# Substitutions in a minibinder against a T9SS type A sorting domain-containing protein

The target is a T9SS type A sorting domain-containing protein from uncultured Chryseobacterium sp.

Target sequence: MRRTILATNDVKADADNWVIYPNPSSAGEKLYIKTKNSRNLTVTVSDMSGRVIEKPSLSEEGNGTLRINHHLEKGVYMLQVSDGKESKSSKLIIK

Starting minibinder: SRVLFPFLAKSPILMENELRKEGINFRIRRLKFNDDDEEQIIPGHWLYSLVVSKKDAFLAEIIMLRLVDEGKMQLGGNQGRVVD

Structure prediction before any mutation:
């Protein structure tokens, strides 16, 4: 890594600004997203073929944490998080 | 090219040991989630990034998913992101 001597940029550029946990998550277990900027977030859950399964609502938990109010069955999904400017995705495992 | 796999764990040691067994060259760093990274995301867990070469990425991901399935670590966000 061509780490910049300055203390700010490369560490944050290597990190994911959004963390989804617990992942894997059990059925009935609360699922959260922690983010530096929680405003105007939307979540879309798709199956592995790309079919949209659910767009769960989000509840504010404070301190940059939102609860993802999902009704997913066991399976592997792709979870996409968007703030209208950027979108990131993560594999989500419900066990 | 290199590939990045973020993960949550109490320690990177188990992942490091498995990668060494396979002869995979890697770099693991503990990452700050934000500027005030004094708080654990889950009690006792820290965010790490694993970086491996593209040729090793498939096996590294299989190893990671096995440790996740065994309950020894959790997936981070944006898995499998290509980096410089």
């Amino acid at each position: 890594m061509r780490r910049t001597i300055l203390a700010t940029n490369d560490v944050k550029a290597d990190a994911d600004n959004w963390v989804i946990y617990p992942n894997p998550s059990s059925a009935g277990e609360k699922l959260y997203i922690k983010t530096k900027n929680s405003r105007n977030l939307t979540v879309t859950v798709s199956d592995m073929s790309g079919r949209v399964i659910e767009k769960p609502s989000l509840s504010e938990e404070g301190n940059g944490t939102l609860r993802i109010n999902h009704h997913l069955e066991k399976g592997v999904y792709m979870l996409q998080v968007s703030d209208g400017k950027e979108s990131k995705s993560s594999k989500l495992i419900i066990k | 090219s290199r590939v990045l796999f973020p993960f949550l764990a109490k320690s990177p040691i188990l992942m490091e040991n498995e990668l060494r067994k396979e002869g995979i060259n890697f770099r693991i760093r503990r990452l700050k989630f934000n500027d005030d990274d004094e708080e654990q995301i889950i009690p006792g867990h820290w965010l790490y990034s694993l970086v491996v070469s593209k040729k090793d990425a498939f096996l590294a991901e299989i190893i990671m998913l096995r440790l996740v399935d065994e309950g020894k670590m959790q997936l981070g966000g944006n898995q499998g992101r290509v980096v410089d």

All structures and binding effects described here are computed predictions, not measurements.

## Trial 1

With aspartate in place of the binder's Phe33, predicted affinity falls far below that of the starting design, our first reference. The phenylalanine reaches from a loop to lie against target Asn17, Trp18, Val19, Lys34 and Thr35, whereas the variant cannot be placed reliably. A small, charged carboxylate probably cannot stand in for that broad nonpolar ring.

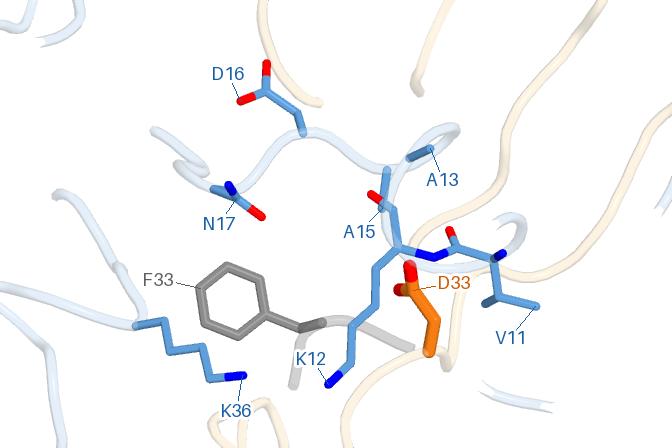
Aspartate (orange) in place of Phe33 (gray), overlaid on the reference pose, with target residues including Ala15, Asp16 and Asn17 in blue. These views use one predicted model apiece and draw its polar contacts as dashes; only those that persist from model to model count as bonds in the text.

## Trial 2

Methionine in place of Pro6, with proline in place of Asp37, puts predicted binding far above the reference. In the first strand, Met6 reaches target Asn17, where proline had no lasting contact; loop position 37 stays off the target. The binder shifts, bringing its Leu31 and Lys32 backbone to Asn17 and its Val51 to target Val11. Removing a proline may also regularize the strand, though neither substitution is tested alone. Both are carried forward.

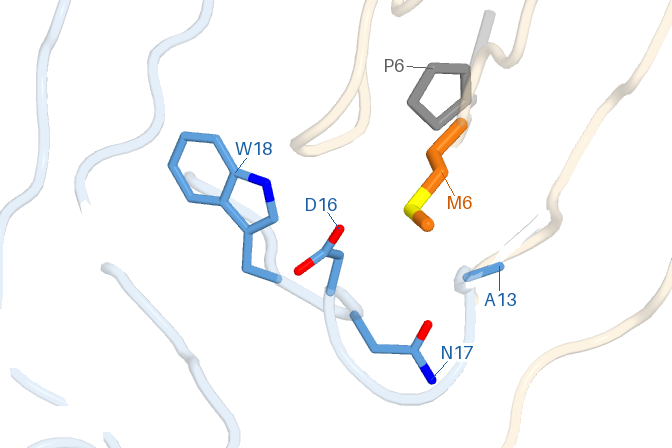
Methionine in place of Pro6, near target Asp16, Asn17 and Trp18.

## Trial 3

Versus the new reference, alanine in place of Ile41 is predicted to bind far worse. This loop isoleucine rests against target Tyr21 and Lys34, while alanine offers only a backbone hydrogen bond to Lys34. The binder moves, and its Met6 and Val51 lose their contacts. A methyl group seems too small to hold the loop against the tyrosine ring.

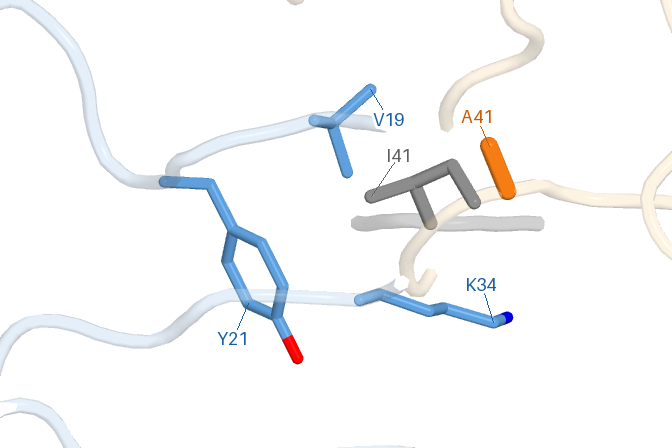
Alanine in place of Ile41, with target Val19, Tyr21 and Lys34.

## Trial 4

For leucine in place of Val51 and glutamate in place of Asp84, predicted binding is steady. Position 51, in the third strand, gives up target Val11, and the terminal residue loses a glancing contact with target Asn9. Neither contact appears to matter much, and the reference is unchanged.

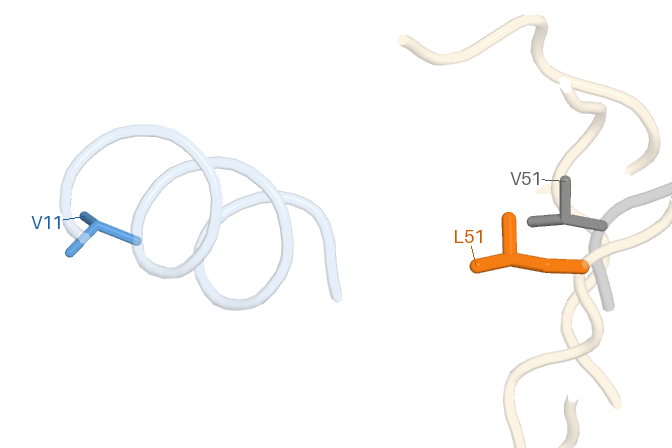
Leucine in place of Val51, with target Val11.

## Trial 5

With leucine in place of Asn34 and proline in place of Val68, computed affinity is sharply down. In the reference, the loop asparagine only grazes target Lys34, while Val68, in the second helix, sits against target Pro24. The variant has no dependable pose. Proline may disrupt the helical hydrogen bonds, but the leucine could also contribute.

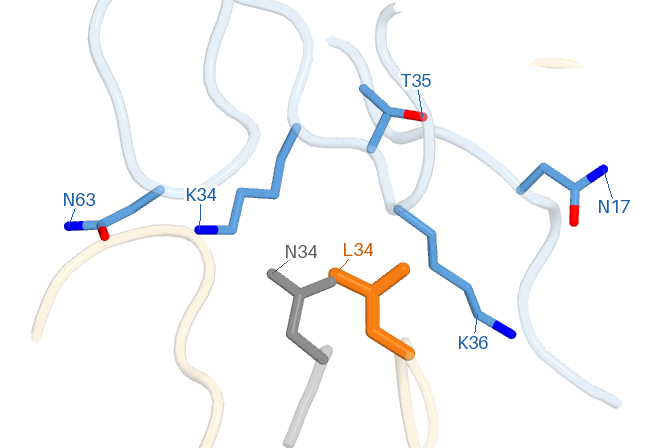
Leucine in place of binder Asn34, with target Lys34, Thr35 and Lys36.

## Trial 6

Modelling puts leucine in place of Arg2, with alanine in place of Leu47, below the reference. Position 2, in the first strand, only skims the target either way. In the third strand, Leu47 lies against target Asn17 and Val19, but alanine hardly reaches Val19, and binder residues 31 to 33 slip off Asn17. Lost bulk at position 47 is the likelier cause.

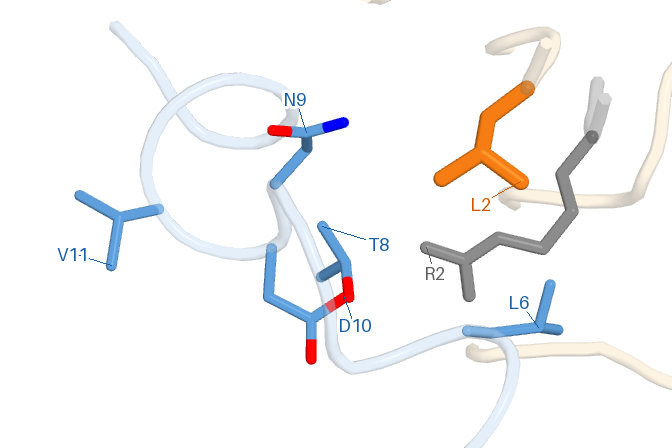
Leucine in place of binder Arg2, with target Leu6, Asn9, Asp10 and Val11.

## Trial 7

Against the reference, histidine in place of Leu31 with leucine in place of Phe33 is expected to bind far worse. In the second strand, His31 trades packing against target Asn17 for a hydrogen bond to the target's Asp16 backbone. Leu33 keeps target Asn17 and Lys34 but loses Trp18 and Thr35. The polar contact apparently cannot repay the lost packing.

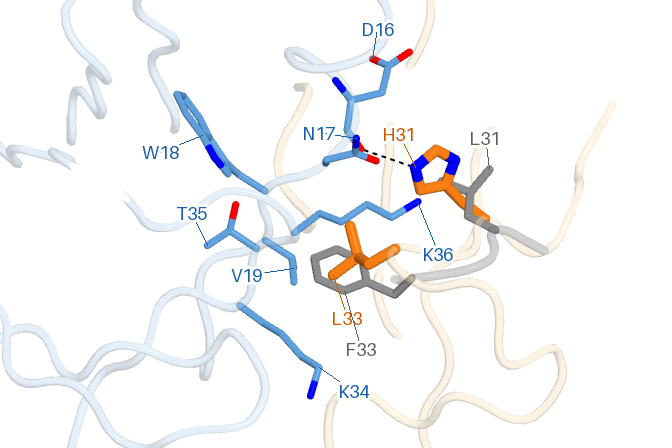
Histidine in place of Leu31 and leucine in place of Phe33, with target Asp16, Asn17, Trp18 and Lys34.

## Trial 8

For leucine in place of Phe33 and valine in place of Leu75, predicted binding is much lower. The binder's Leu75, in a loop, pairs its backbone with target Asn23 and touches both Asn23 and Ile93. No trustworthy pose emerges for the variant, so contacts cannot apportion the loss, although the missing aromatic ring is again a suspect.

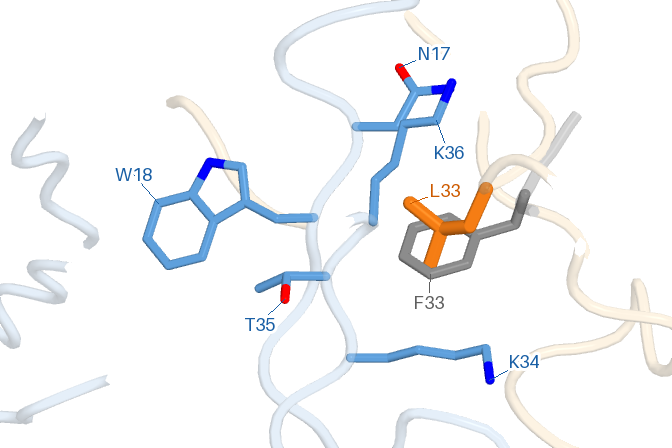
Leucine in place of Phe33, overlaid on the reference pose, with target Asn17, Trp18, Lys34 and Thr35.

## Trial 9

With methionine in place of Ile42 and glutamine in place of Arg81, predicted affinity is up. Loop residue 42 stays against target Tyr21, while position 81, in the fourth strand, surrenders a salt bridge to target Asp16. The binder's Gly77 backbone gains a hydrogen bond to target Ser90, but its Val51, Leu75 and Asn78 lose contacts. These changes do not readily explain the gain. The pair enters the reference.

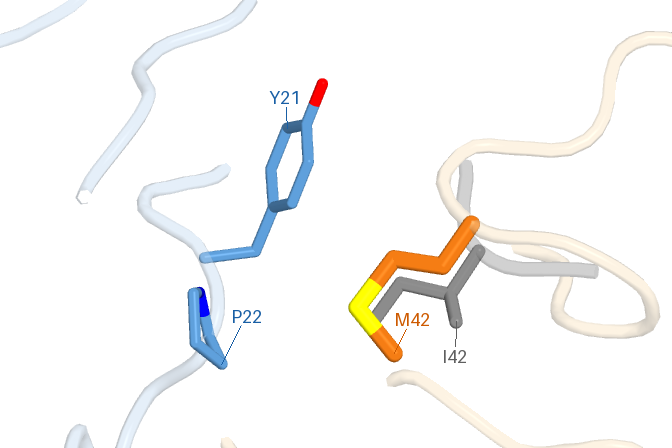
Methionine in place of Ile42, with target Tyr21 and Pro22.

## Trial 10

The calculation ranks aspartate in place of Glu39, with alanine in place of Leu47, far below the reference. The loop glutamate forms a salt bridge with target Lys34 that the shorter aspartate does not make, and Ala47 again scarcely reaches target Val19. The shifted pose also brings binder Arg27 near target Arg2, a potentially repulsive pairing. Reach probably matters at both substituted positions.

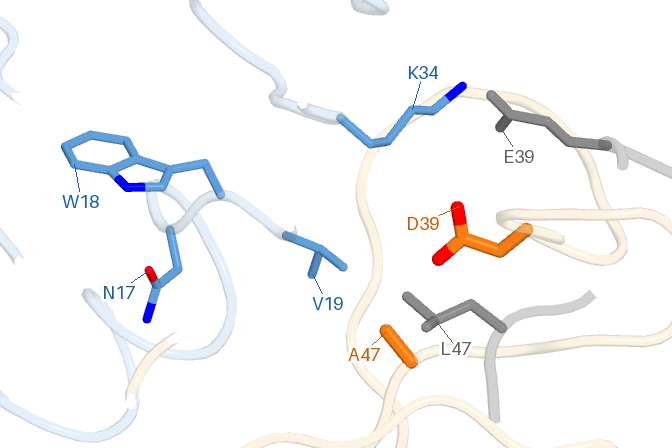
Aspartate in place of Glu39 and alanine in place of Leu47, with target Val19 and Lys34.

## Trial 11

Versus the reference, isoleucine in place of Leu31 is predicted to bind better. Leucine meets only target Asn17, whereas isoleucine also meets Val11 and Ala13. The binder resettles, with its Arg29 against target Val11 and its Arg30 salt-bridged to target Asp10, although its Phe33 leaves target Asn17 and Trp18. Beta-branched residues favor extended backbones, which may help the second strand lie alongside the target's strand. Ile31 is carried forward.

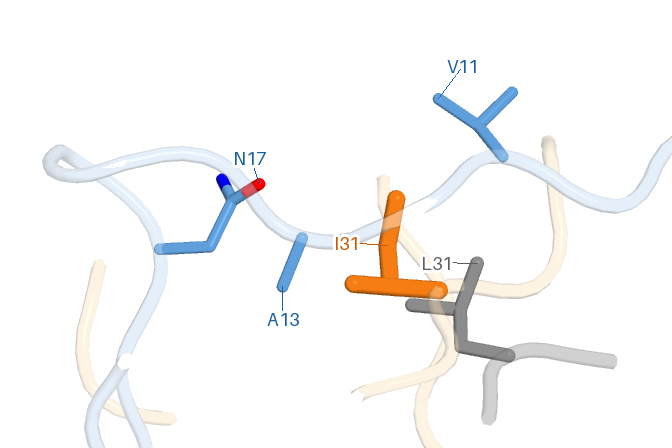
Isoleucine in place of Leu31, with target Val11, Ala13 and Asn17.

## Trial 12

For alanine in place of Leu8, modelled binding is far lower. From the first strand, the leucine covers target Val19 and Tyr21, and without it the binder finds no convincing position. This lone substitution suggests that the hydrophobic patch needs a substantial nonpolar partner.

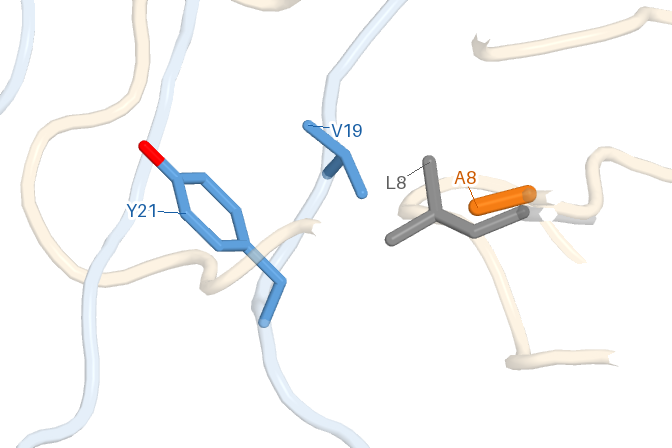
Alanine in place of Leu8, overlaid on the reference pose, with target Val19 and Tyr21.

## Trial 13

With threonine in place of Ile28 and glutamate in place of Lys32, predicted affinity drops steeply. Both lie in the second strand. Ile28 merely brushes target Asn9, but Lys32 lies against target Asp10 and pairs its backbone with target Val11 and Ala13. Neither replacement holds a contact, and the pose changes. Repulsion between the glutamate and Asp10 could be undoing the strand pairing.

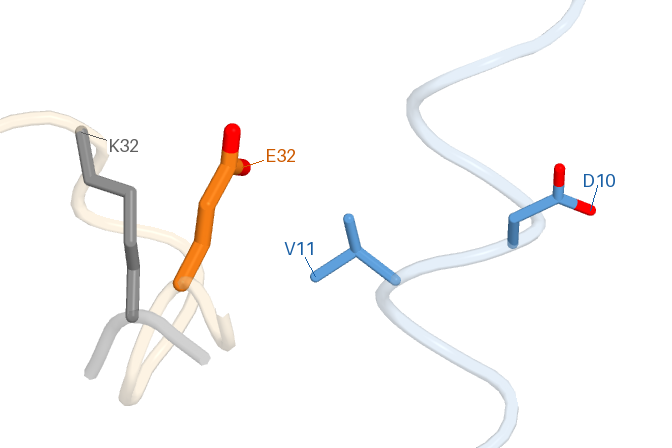
Glutamate in place of Lys32, with target Asp10 and Val11.

## Trial 14

Histidine in place of Phe33, with leucine in place of Ile41, leaves computed binding far below the reference. Phe33 had been contacting target Ala13, Lys34 and Thr35, and Ile41 target Tyr21; the variant's placement is uncertain. Histidine's smaller, more polar ring may be inadequate, or leucine's different branching may fit the tyrosine poorly.

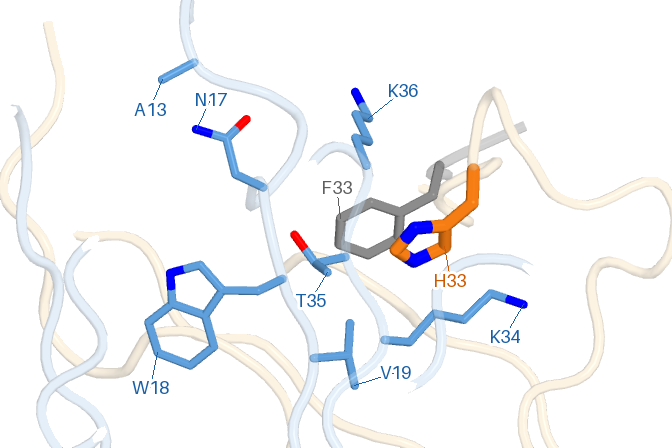
Histidine in place of Phe33, with target Ala13, Lys34 and Thr35.

## Trial 15

Compared with the reference, isoleucine in place of Val68 is predicted to bind much worse. Although larger, it makes only marginal contact with target Pro24. Binder Met42 also loses target Pro22, and binder Gln79 loses target Ser90, while the binder's Arg29 and Phe33 gain contacts. The extra carbon may upset a close fit between the helix and this target loop.

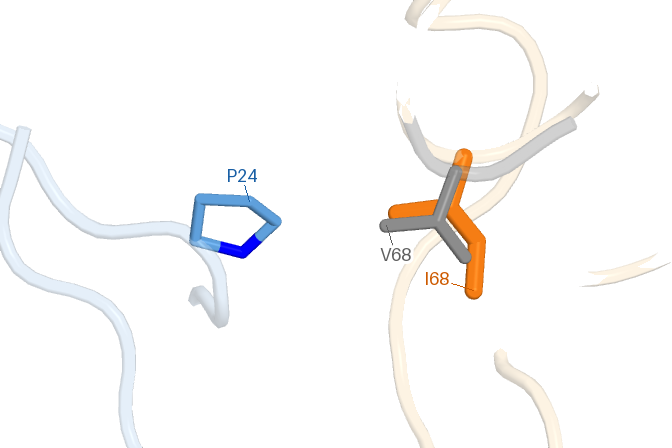
Isoleucine in place of Val68, with target Pro24.

## Trial 16

For tryptophan in place of Arg30 and valine in place of Leu75, expected binding is far lower. Val75 preserves the backbone pairing and packing with target Asn23. Trp30, however, loses the arginine's salt bridge to target Asp10 and its backbone hydrogen bonds to target Asn9 and Val11, and neighboring Ile31 leaves target Val11 and Ala13. The contacts point toward position 30, without isolating it.

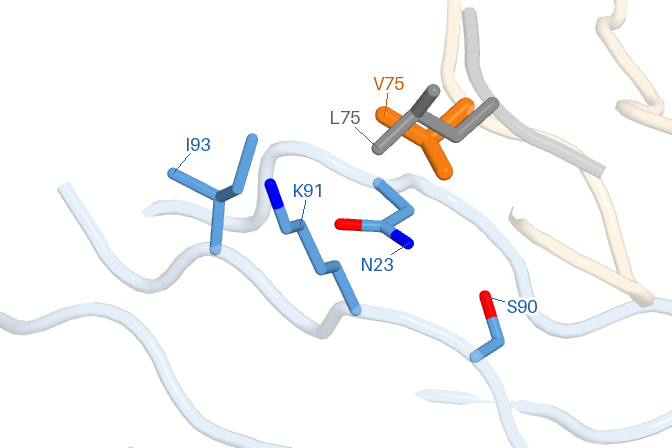
Valine in place of Leu75, with target Asn23 and Ile93.

## Trial 17

With isoleucine in place of Leu4 and glutamate in place of Gln79, predicted affinity is down. Position 4, in the first strand, loses only a faint contact with target Asn17. The loop glutamine hydrogen-bonds to target Ser90 and the Lys91 backbone, whereas glutamate just grazes Lys91 despite its complementary charge. The amide's ability to donate hydrogen bonds may be what counts.

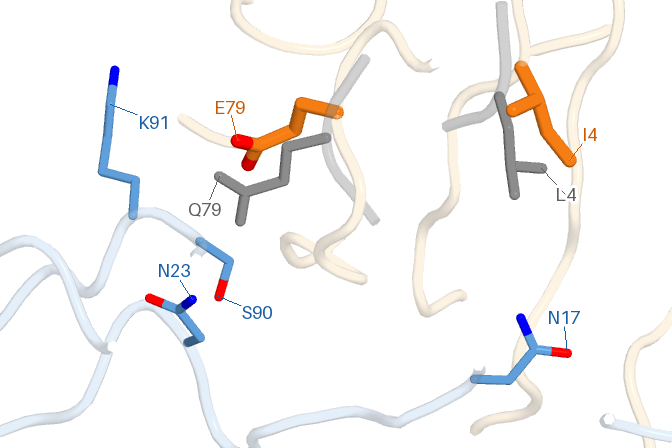
Isoleucine in place of Leu4 and glutamate in place of Gln79, with target Asn17, Ser90 and Lys91.

## Trial 18

The prediction for serine in place of Leu8, with leucine in place of Phe33, falls far below the reference. The small, polar serine abandons target Val19 and Tyr21. Leu33 keeps target Lys34 but exchanges Ala13 and Thr35 for Asn17 and Trp18, and binder Arg30 loses its salt bridge as the pose moves. Both substitutions plausibly weaken the packing.

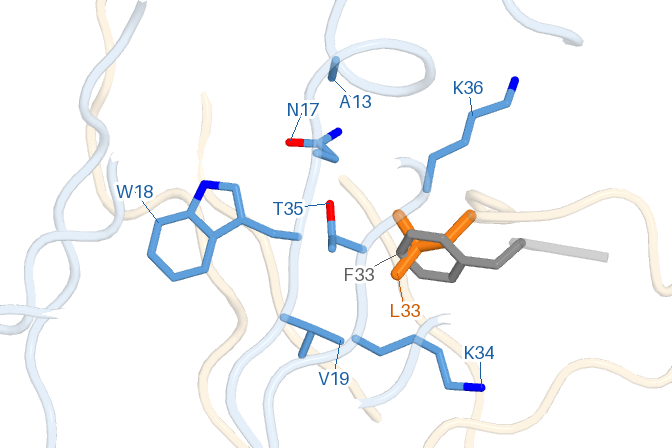
Leucine in place of Phe33, with target Ala13, Asn17, Trp18 and Lys34.

## The resulting design and what the target favors

The best design carries Met6, Ile31, Pro37, Met42 and Gln81. Its interface is modelled with confidence, and it is predicted to bind far better than the start.

Final sequence: SRVLFMFLAKSPILMENELRKEGINFRIRRIKFNDDPEEQIMPGHWLYSLVVSKKDAFLAEIIMLRLVDEGKMQLGGNQGQVVD

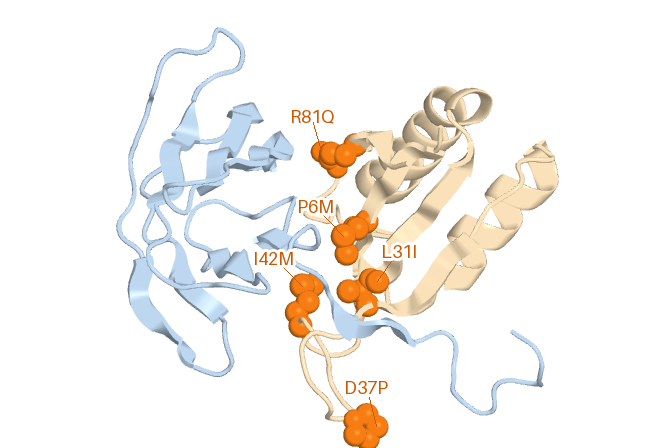
The final complex, with the target pale blue, the binder pale orange and side chains that differ from the start as orange spheres.

The predictions favor a binder strand paired with target Asn9 to Ala13, with isoleucine at 31 and, judging from paired substitutions, positive side chains at 30 and 32 beside target Asp10. They favor bulky nonpolar residues at binder positions 8, 41, 42 and 47 over target Val19 and Tyr21, phenylalanine at 33 against target Lys34 and Thr35, and valine at 68 against target Pro24. With less certainty, they support methionine at 6 by target Asn17 and glutamine at 79 by target Ser90 and Lys91.

They argue against shrinking the nonpolar anchors, replacing the ring at 33, enlarging position 68, or putting an acid next to target Asp10. Even conservative substitutions deserve checking, since isoleucine improves predicted binding at 31 and greatly weakens it at 68.